# Designing a nanobody against a NUDIX domain-containing protein

## The sequences and the site

The target was a NUDIX domain-containing protein from unclassified Caldilineaceae, possibly just one domain of it.

Target sequence: MRSAEGPPHETFPVTVSREYPPAPLVAVAAVVVDGDGRILMVERGRPPSQGMWALPGGLLDLGEPVRAGVAREVLEETGAEIEIVDLVDLFEPIHRDATGRIRYHYVVIDFWAHYRGGDVAAADDVDDVAWVSVTKLEDLPMEEETRQVVRKAHARWRQASGELNTPPS

Starting nanobody (VHH): QVQLQESGGGLVQAGGSLRLSCAASGYDFSKLNLAWYRQAPGKEREFVAAILINRKTQYADSVKGRFTISRDNAKNTVYLQMNSLKPEDTAVYYCAAVLLRRFGGELYWGQGTQVTVSS

Predicted complex (target, then binder):
Amino acid sequence: MRSAEGPPHETFPVTVSREYPPAPLVAVAAVVVDGDGRILMVERGRPPSQGMWALPGGLLDLGEPVRAGVAREVLEETGAEIEIVDLVDLFEPIHRDATGRIRYHYVVIDFWAHYRGGDVAAADDVDDVAWVSVTKLEDLPMEEETRQVVRKAHARWRQASGELNTPPS
Amino acid sequence: QVQLQESGGGLVQAGGSLRLSCAASGYDFSKLNLAWYRQAPGKEREFVAAILINRKTQYADSVKGRFTISRDNAKNTVYLQMNSLKPEDTAVYYCAAVLLRRFGGELYWGQGTQVTVSS
Repeated sequence: MRSAEGPPHETFPVTVSREYPPAPLVAVAAVVVDGDGRILMVERGRPPSQGMWALPGGLLDLGEPVRAGVAREVLEETGAEIEIVDLVDLFEPIHRDATGRIRYHYVVIDFWAHYRGGDVAAADDVDDVAWVSVTKLEDLPMEEETRQVVRKAHARWRQASGELNTPPS
Repeated sequence: QVQLQESGGGLVQAGGSLRLSCAASGYDFSKLNLAWYRQAPGKEREFVAAILINRKTQYADSVKGRFTISRDNAKNTVYLQMNSLKPEDTAVYYCAAVLLRRFGGELYWGQGTQVTVSS
């Protein structure tokens, strides 16, 4: 990853890596739901969104299937082991600079998943991790699009839980 | 577009103090991560300090314990309090802002303010 160009060239909190990409960048993220319907959220510790709460995820590696990529990112950032259930949404941010050039273009594949194990702790490039009730999403700094995909996934989780509608005992 | 205007630079004796201000406009200030950078003549620009939307701070090692960054969201302003100034702190100081997005960020710069520390 190259350093930023222009007067500031490092590195708080965004070096200009991934700006002006030659093609859309593919990313993956997961709405990880526990047995109580809480959502695994991370506080970004690195550029570009340091300090913002987000879903665990990141760029897909070349040659990596999307389901493997999202499981890898969740494990690296949080320690969580997950069972991926299904796609929830595509999020396609396109951001232009003042001259109209495409500064960022991502295609983000959002899954939802069950939490299945692992000791959850902030790791890799995240500063914090938390299990968040969907009623408390507004209490954390995050983009509204992130809140929207969380609500979609949580609704899917509620329906799947209700469709099973069978007490363990 | 985010616009940044620095002020508060000037000439100060070594061991003295100075407070820089940077007023931001054109976007919701509460959604910006803010920073100060500096560049001395003939040198590469360098990170000085940052304050995040969650108010966590970061400092370059060379300024820890001497400089304090703070923000006043009601006034859309970030500050850099510089104490125990040394001649090597002489530089143009730039305010920087990162507009936060779910993916990607937008980096904005002020025009800079000169700080000169005489020995």

Numbering runs sequentially along each chain, not by an antibody scheme. All structures and effects on binding came from computer prediction, and none was measured.

The starting site included the target's loop around S49 and Q50 and a largely hydrophobic strand surface formed by A27, F91, Y106 and V108, with acidic D110 and E143 nearby. The binder met the loop with its three variable loops (CDR1, CDR2 and CDR3) and the strands with CDR3, while its framework lay against target P8, E10 and F12. Each candidate was built from and compared with the working design, the best so far.

## R102K/E106D

R102K/E106D came out behind in the prediction. In CDR3, R102 had formed a salt bridge with target D110 and rested against target F91 and E143, while E106 touched target R103. Both changes preserved charge, so reach or shape may have mattered, but the candidate could not be placed reliably on the target.

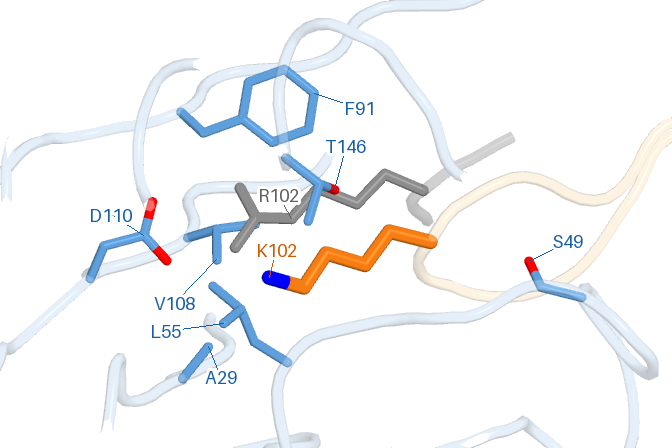
R102K laid onto the earlier pose near target F91 and D110, with the old side chain gray, the new one orange and target residues blue. Each close-up shows one of several predicted models, with close polar atoms joined by dashes; only those that persist from model to model count as bonds in the text.

## L52D

The prediction put L52D behind. This CDR2 leucine had lain against target Q50. Aspartate replaced nonpolar surface with a charge that is costly to bury, a plausible explanation, although the new contacts were uncertain.

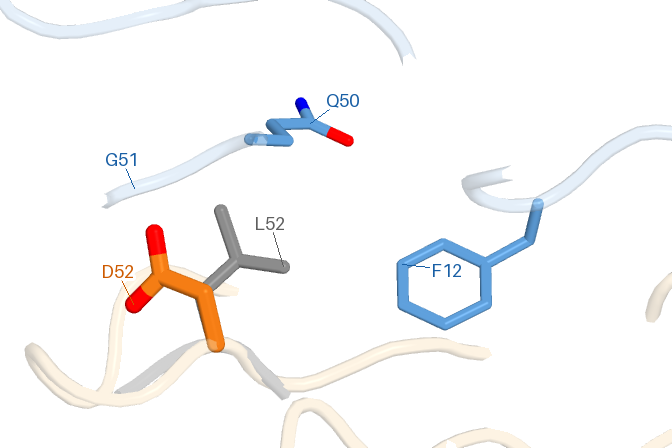
L52D laid onto the earlier pose, beside target F12, Q50 and G51.

## R102W/G105W

R102W/G105W also fell behind. Tryptophan could not reproduce R102's salt bridge to target D110, and it added bulk where G105 had made a backbone hydrogen bond to target Y104. No dependable pose emerged, and either change could have been responsible.

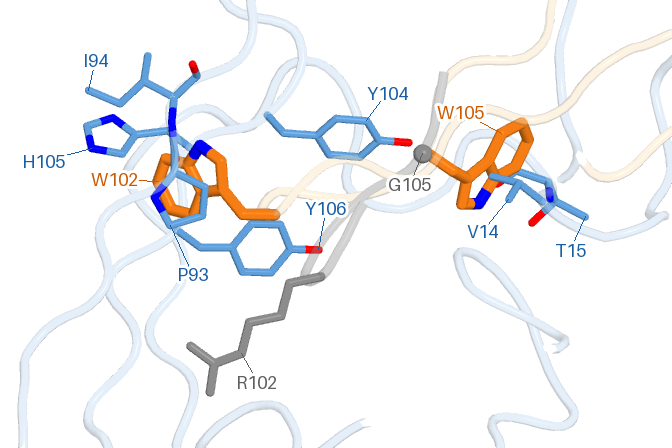
R102W/G105W laid onto the earlier pose, near target P93, Y104 and Y106.

## L34F/F103M

L34F/F103M trailed the working design. L34 in CDR1 had only grazed target F12, whereas F103 in CDR3 had covered target A27, F91, Y106 and V108. Losing that ring or crowding the nanobody at position 34 might have hurt, but the modelled complex was too uncertain to tell.

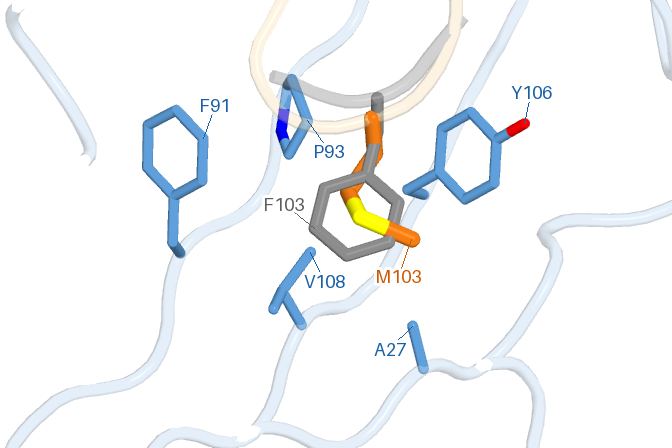
F103M among target A27, F91, Y106 and V108.

## N33S

N33S came out behind, leaving the starting sequence in place. This CDR1 asparagine had hydrogen-bonded to the backbone of target Q50. Serine may have been too short to do so, though its placement was unresolved.

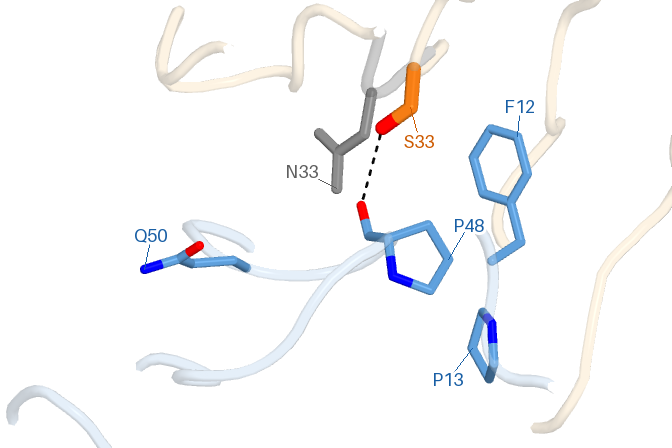
N33S near target F12, P48 and Q50.

## L100V/G105D

L100V/G105D came out ahead in the prediction and became the working design. In CDR3, the smaller V100 kept leucine's contact with target M52 but gave up target S49. D105 hydrogen-bonded to that serine and retained the backbone bond to target Y104. A polar partner may have suited the serine hydroxyl better, although neither change was tested alone.

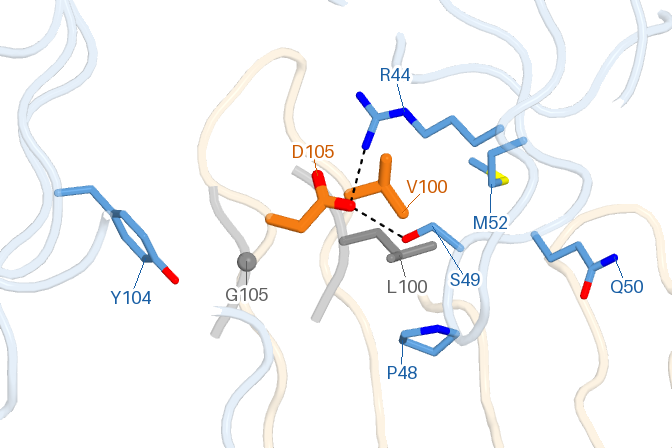
L100V/G105D with target S49, M52 and Y104.

## V98L

V98L finished about level and was not kept. Valine at this CDR3 position had just brushed target P48, while leucine settled against target P48 and S49 in a shifted pose. The added contact brought no clear predicted benefit.

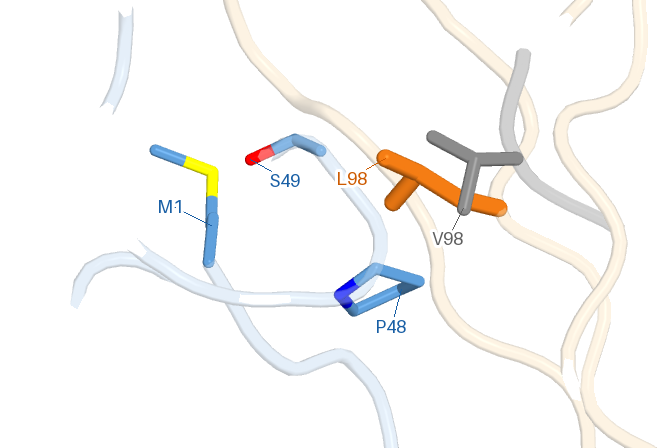
V98L beside target P48 and S49.

## F103I

F103I made little difference to the prediction, so phenylalanine stayed. Isoleucine still reached target Y106 and V108 and exchanged target A27 for P93. In this pose, a branched hydrophobic side chain apparently served as well as a ring.

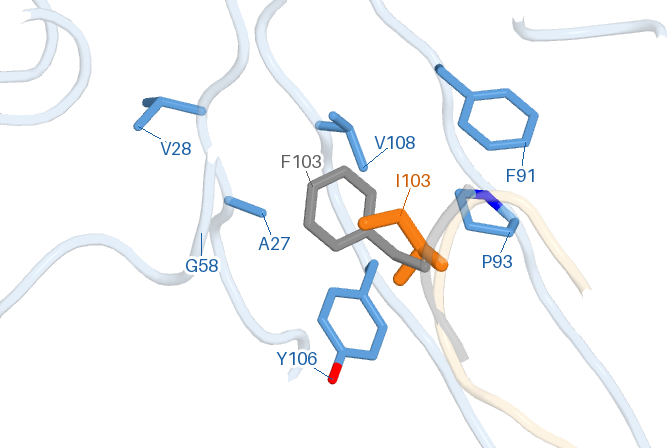
F103I with target A27, P93, Y106 and V108.

## G104W/E106I

G104W/E106I came out far ahead and was carried forward. Both old CDR3 residues had hardly met the target. W104 now covered target A27, Y106 and V108 and hydrogen-bonded to that tyrosine, while I106 lay against target P93, Y104 and Y106. Burying this hydrophobic surface probably helped. The binder also shifted, bringing its F47 and A50 onto target P48 and lifting its Y37 off target F12.

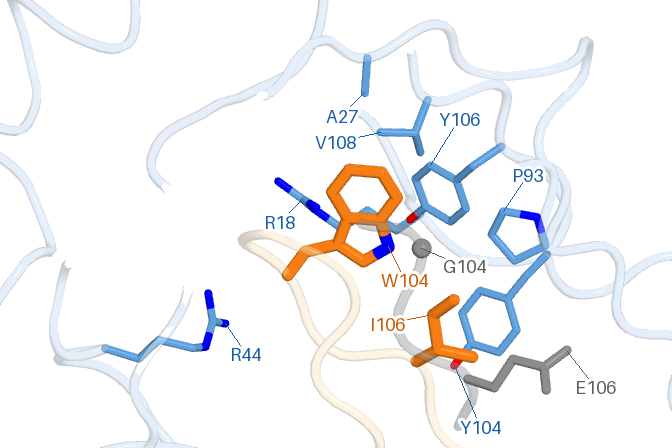
G104W/E106I near target A27, P93, Y104, Y106 and V108, with the old binder laid onto the new pose.

## L52H

L52H dropped far behind the new working design. Leucine had nestled against target S49, G51 and M52. Histidine kept the serine and methionine contacts and bonded to the backbone of target P48, but neighbouring binder I53 lost target M52. The polar ring seemingly disturbed the fit of CDR2 more than new hydrogen bonds could repay.

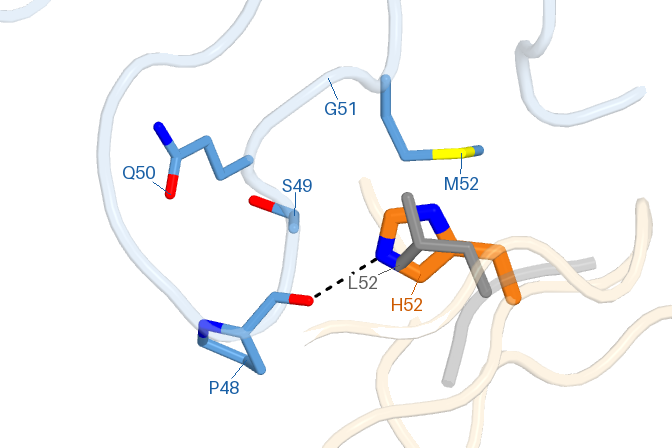
L52H against target P48, S49, G51 and M52.

## V100K/I106M

The prediction placed V100K/I106M far behind. V100 had touched target R44 and M52 and made a backbone bond to target E143, whereas lysine lay on target S49 and M52. M106 kept target Y104 and gained H95, but lost target P93 and Y106. A positive charge near target R44, poorer coverage of the strands, or both could explain the result.

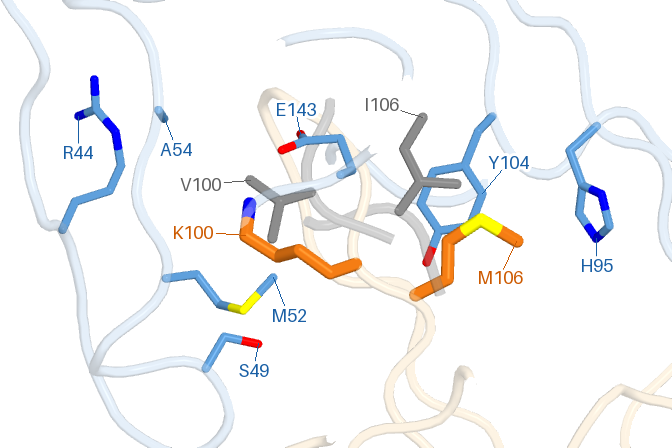
V100K/I106M with target R44, M52, H95, Y104 and E143.

## D105W

D105W ended far behind. Aspartate had formed a salt bridge with target R44 and a hydrogen bond with target S49. Tryptophan lost both as the pose moved, although it still touched target P48 and made a backbone bond to target Y104. This spot appeared to favor a small acidic group over bulk.

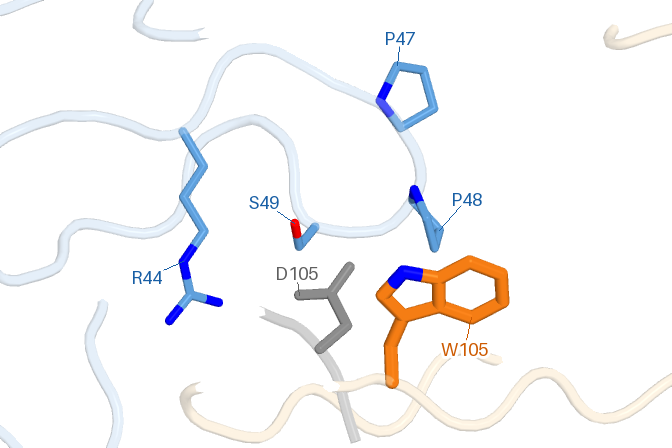
D105W beside target R44, P48 and S49.

## W104G/L107E

W104G/L107E came out far behind. Glycine gave up the tryptophan's packing against target A27, Y106 and V108, and the pose shifted. Further along CDR3, E107 traded a backbone bond to target Y104 for a salt bridge with target R103, but sat near the like charge of target E19. Lost packing and repulsion were both possible costs.

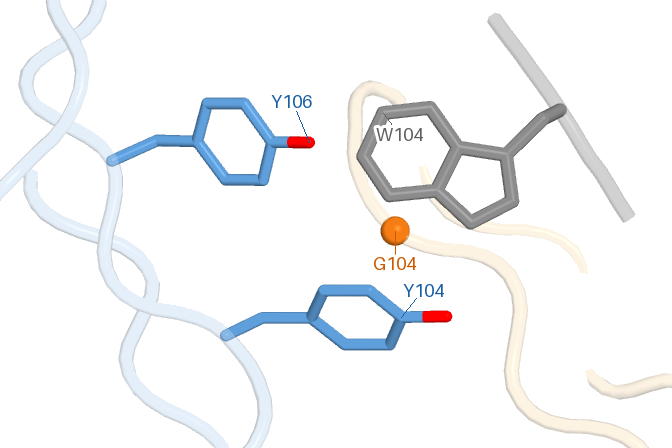
W104G near target Y104 and Y106, with the old binder laid onto the new pose.

## W104G

W104G alone also fell far behind. Glycine only skimmed target Y104 and Y106, and although binder F103 moved onto target Y106 and V108, it did not compensate. This candidate isolated W104 as a major contributor to predicted binding, probably through its broad ring.

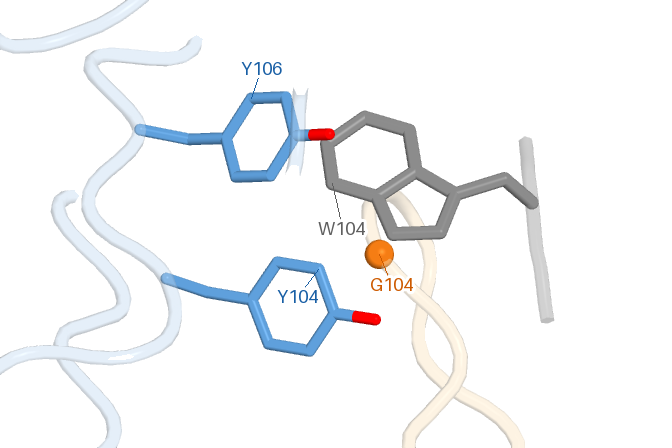
The single change W104G beside target Y104 and Y106, with the old binder laid onto the new pose.

## Q58N

Q58N moved ahead in the prediction and was kept. In CDR2, glutamine had touched target P47 and Q50 and hydrogen-bonded to the latter. The shorter asparagine bonded to that residue's backbone instead. Elsewhere, binder K56 gained a salt bridge with target E43 while R102 lost some contacts, so the benefit may have reflected a wider adjustment.

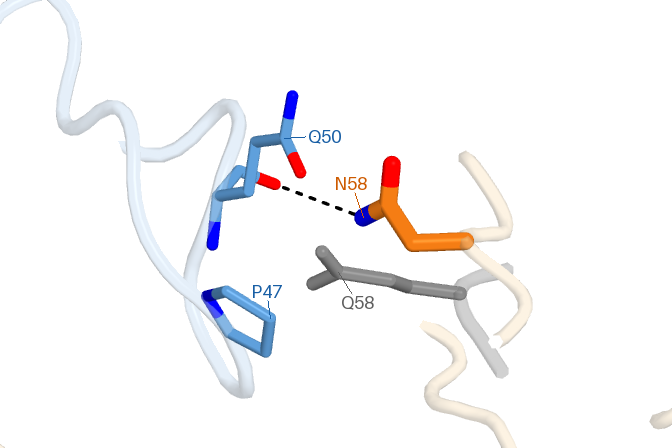
Q58N with target P47 and Q50.

## L52Y/R102T

L52Y/R102T landed far behind. In a shifted pose, tyrosine lay on target P47 and Q50 instead of S49, G51 and M52. Threonine kept the backbone bond to target E143 but lost arginine's salt bridges to target D110 and E143 and its contact with target F91. Either loss could have mattered.

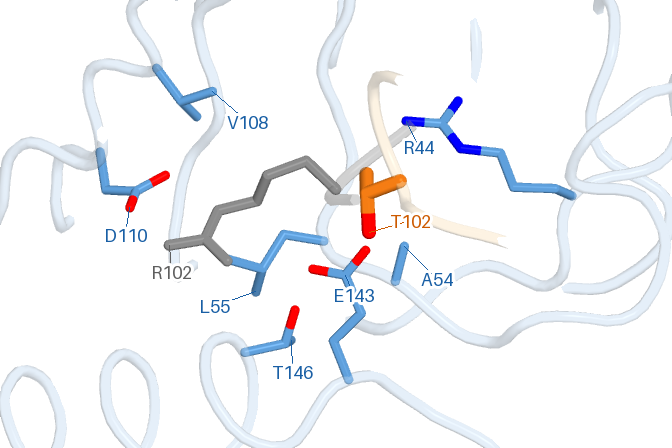
R102T near target D110, E143 and T146.

## L107D

L107D came out behind. Aspartate kept the backbone bond to target R103, added a salt bridge to it and hydrogen-bonded to target Y104. However, it lost leucine's contact with target P48 and approached acidic target E19, which together probably outweighed those gains.

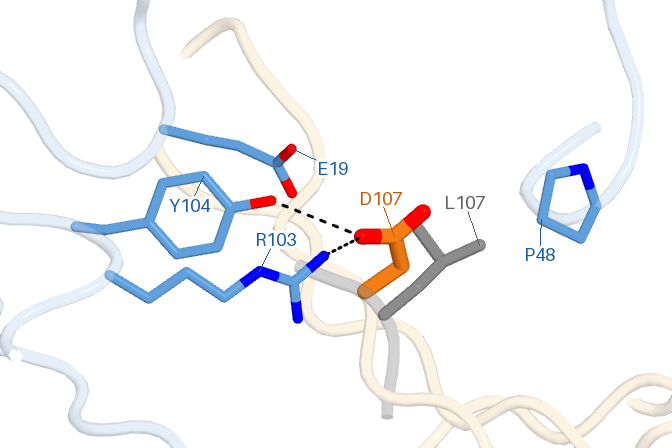
L107D among target E19, P48, R103 and Y104.

## The final design

The best design was the Q58N candidate, carrying Q58N/L100V/G104W/G105D/E106I. It came out far ahead of the start in the prediction, with a confidently modelled interface.

Final sequence: QVQLQESGGGLVQAGGSLRLSCAASGYDFSKLNLAWYRQAPGKEREFVAAILINRKTNYADSVKGRFTISRDNAKNTVYLQMNSLKPEDTAVYYCAAVLVRRFWDILYWGQGTQVTVSS

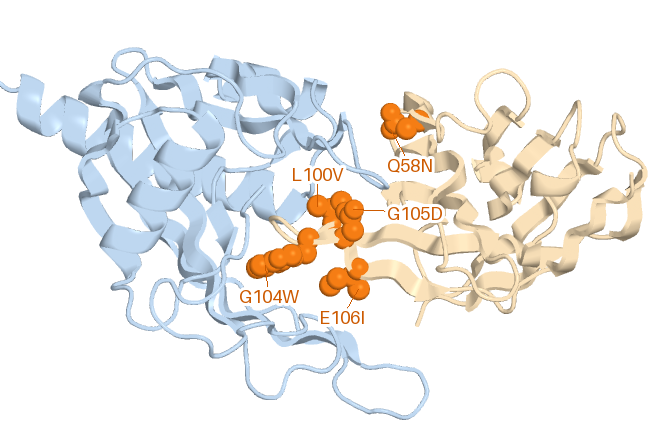
The final complex, with the target pale blue, the binder pale orange and side chains that differ from the start as orange spheres.

## What this target wants from a binder

The predictions favored a CDR3 that covered the target's strands with hydrophobic side chains. The clearest case was binder W104, on target A27, Y106 and V108. Binder I106 and V100 belonged to favored pairs but were never isolated, and position 103 tolerated isoleucine in an earlier pose.

Around that patch, they favored complementary charge: binder D105 facing target R44, and probably binder R102 facing target D110 and E143, although R102 was only changed alongside other residues. Along the target's S49 loop, they preferred leucine at binder position 52 and asparagine at 33 and 58.

Changes to avoid, according to the predictions, were glycine at binder position 104, tryptophan at 105, polar replacements for L52, and an acid at 107 near target E19.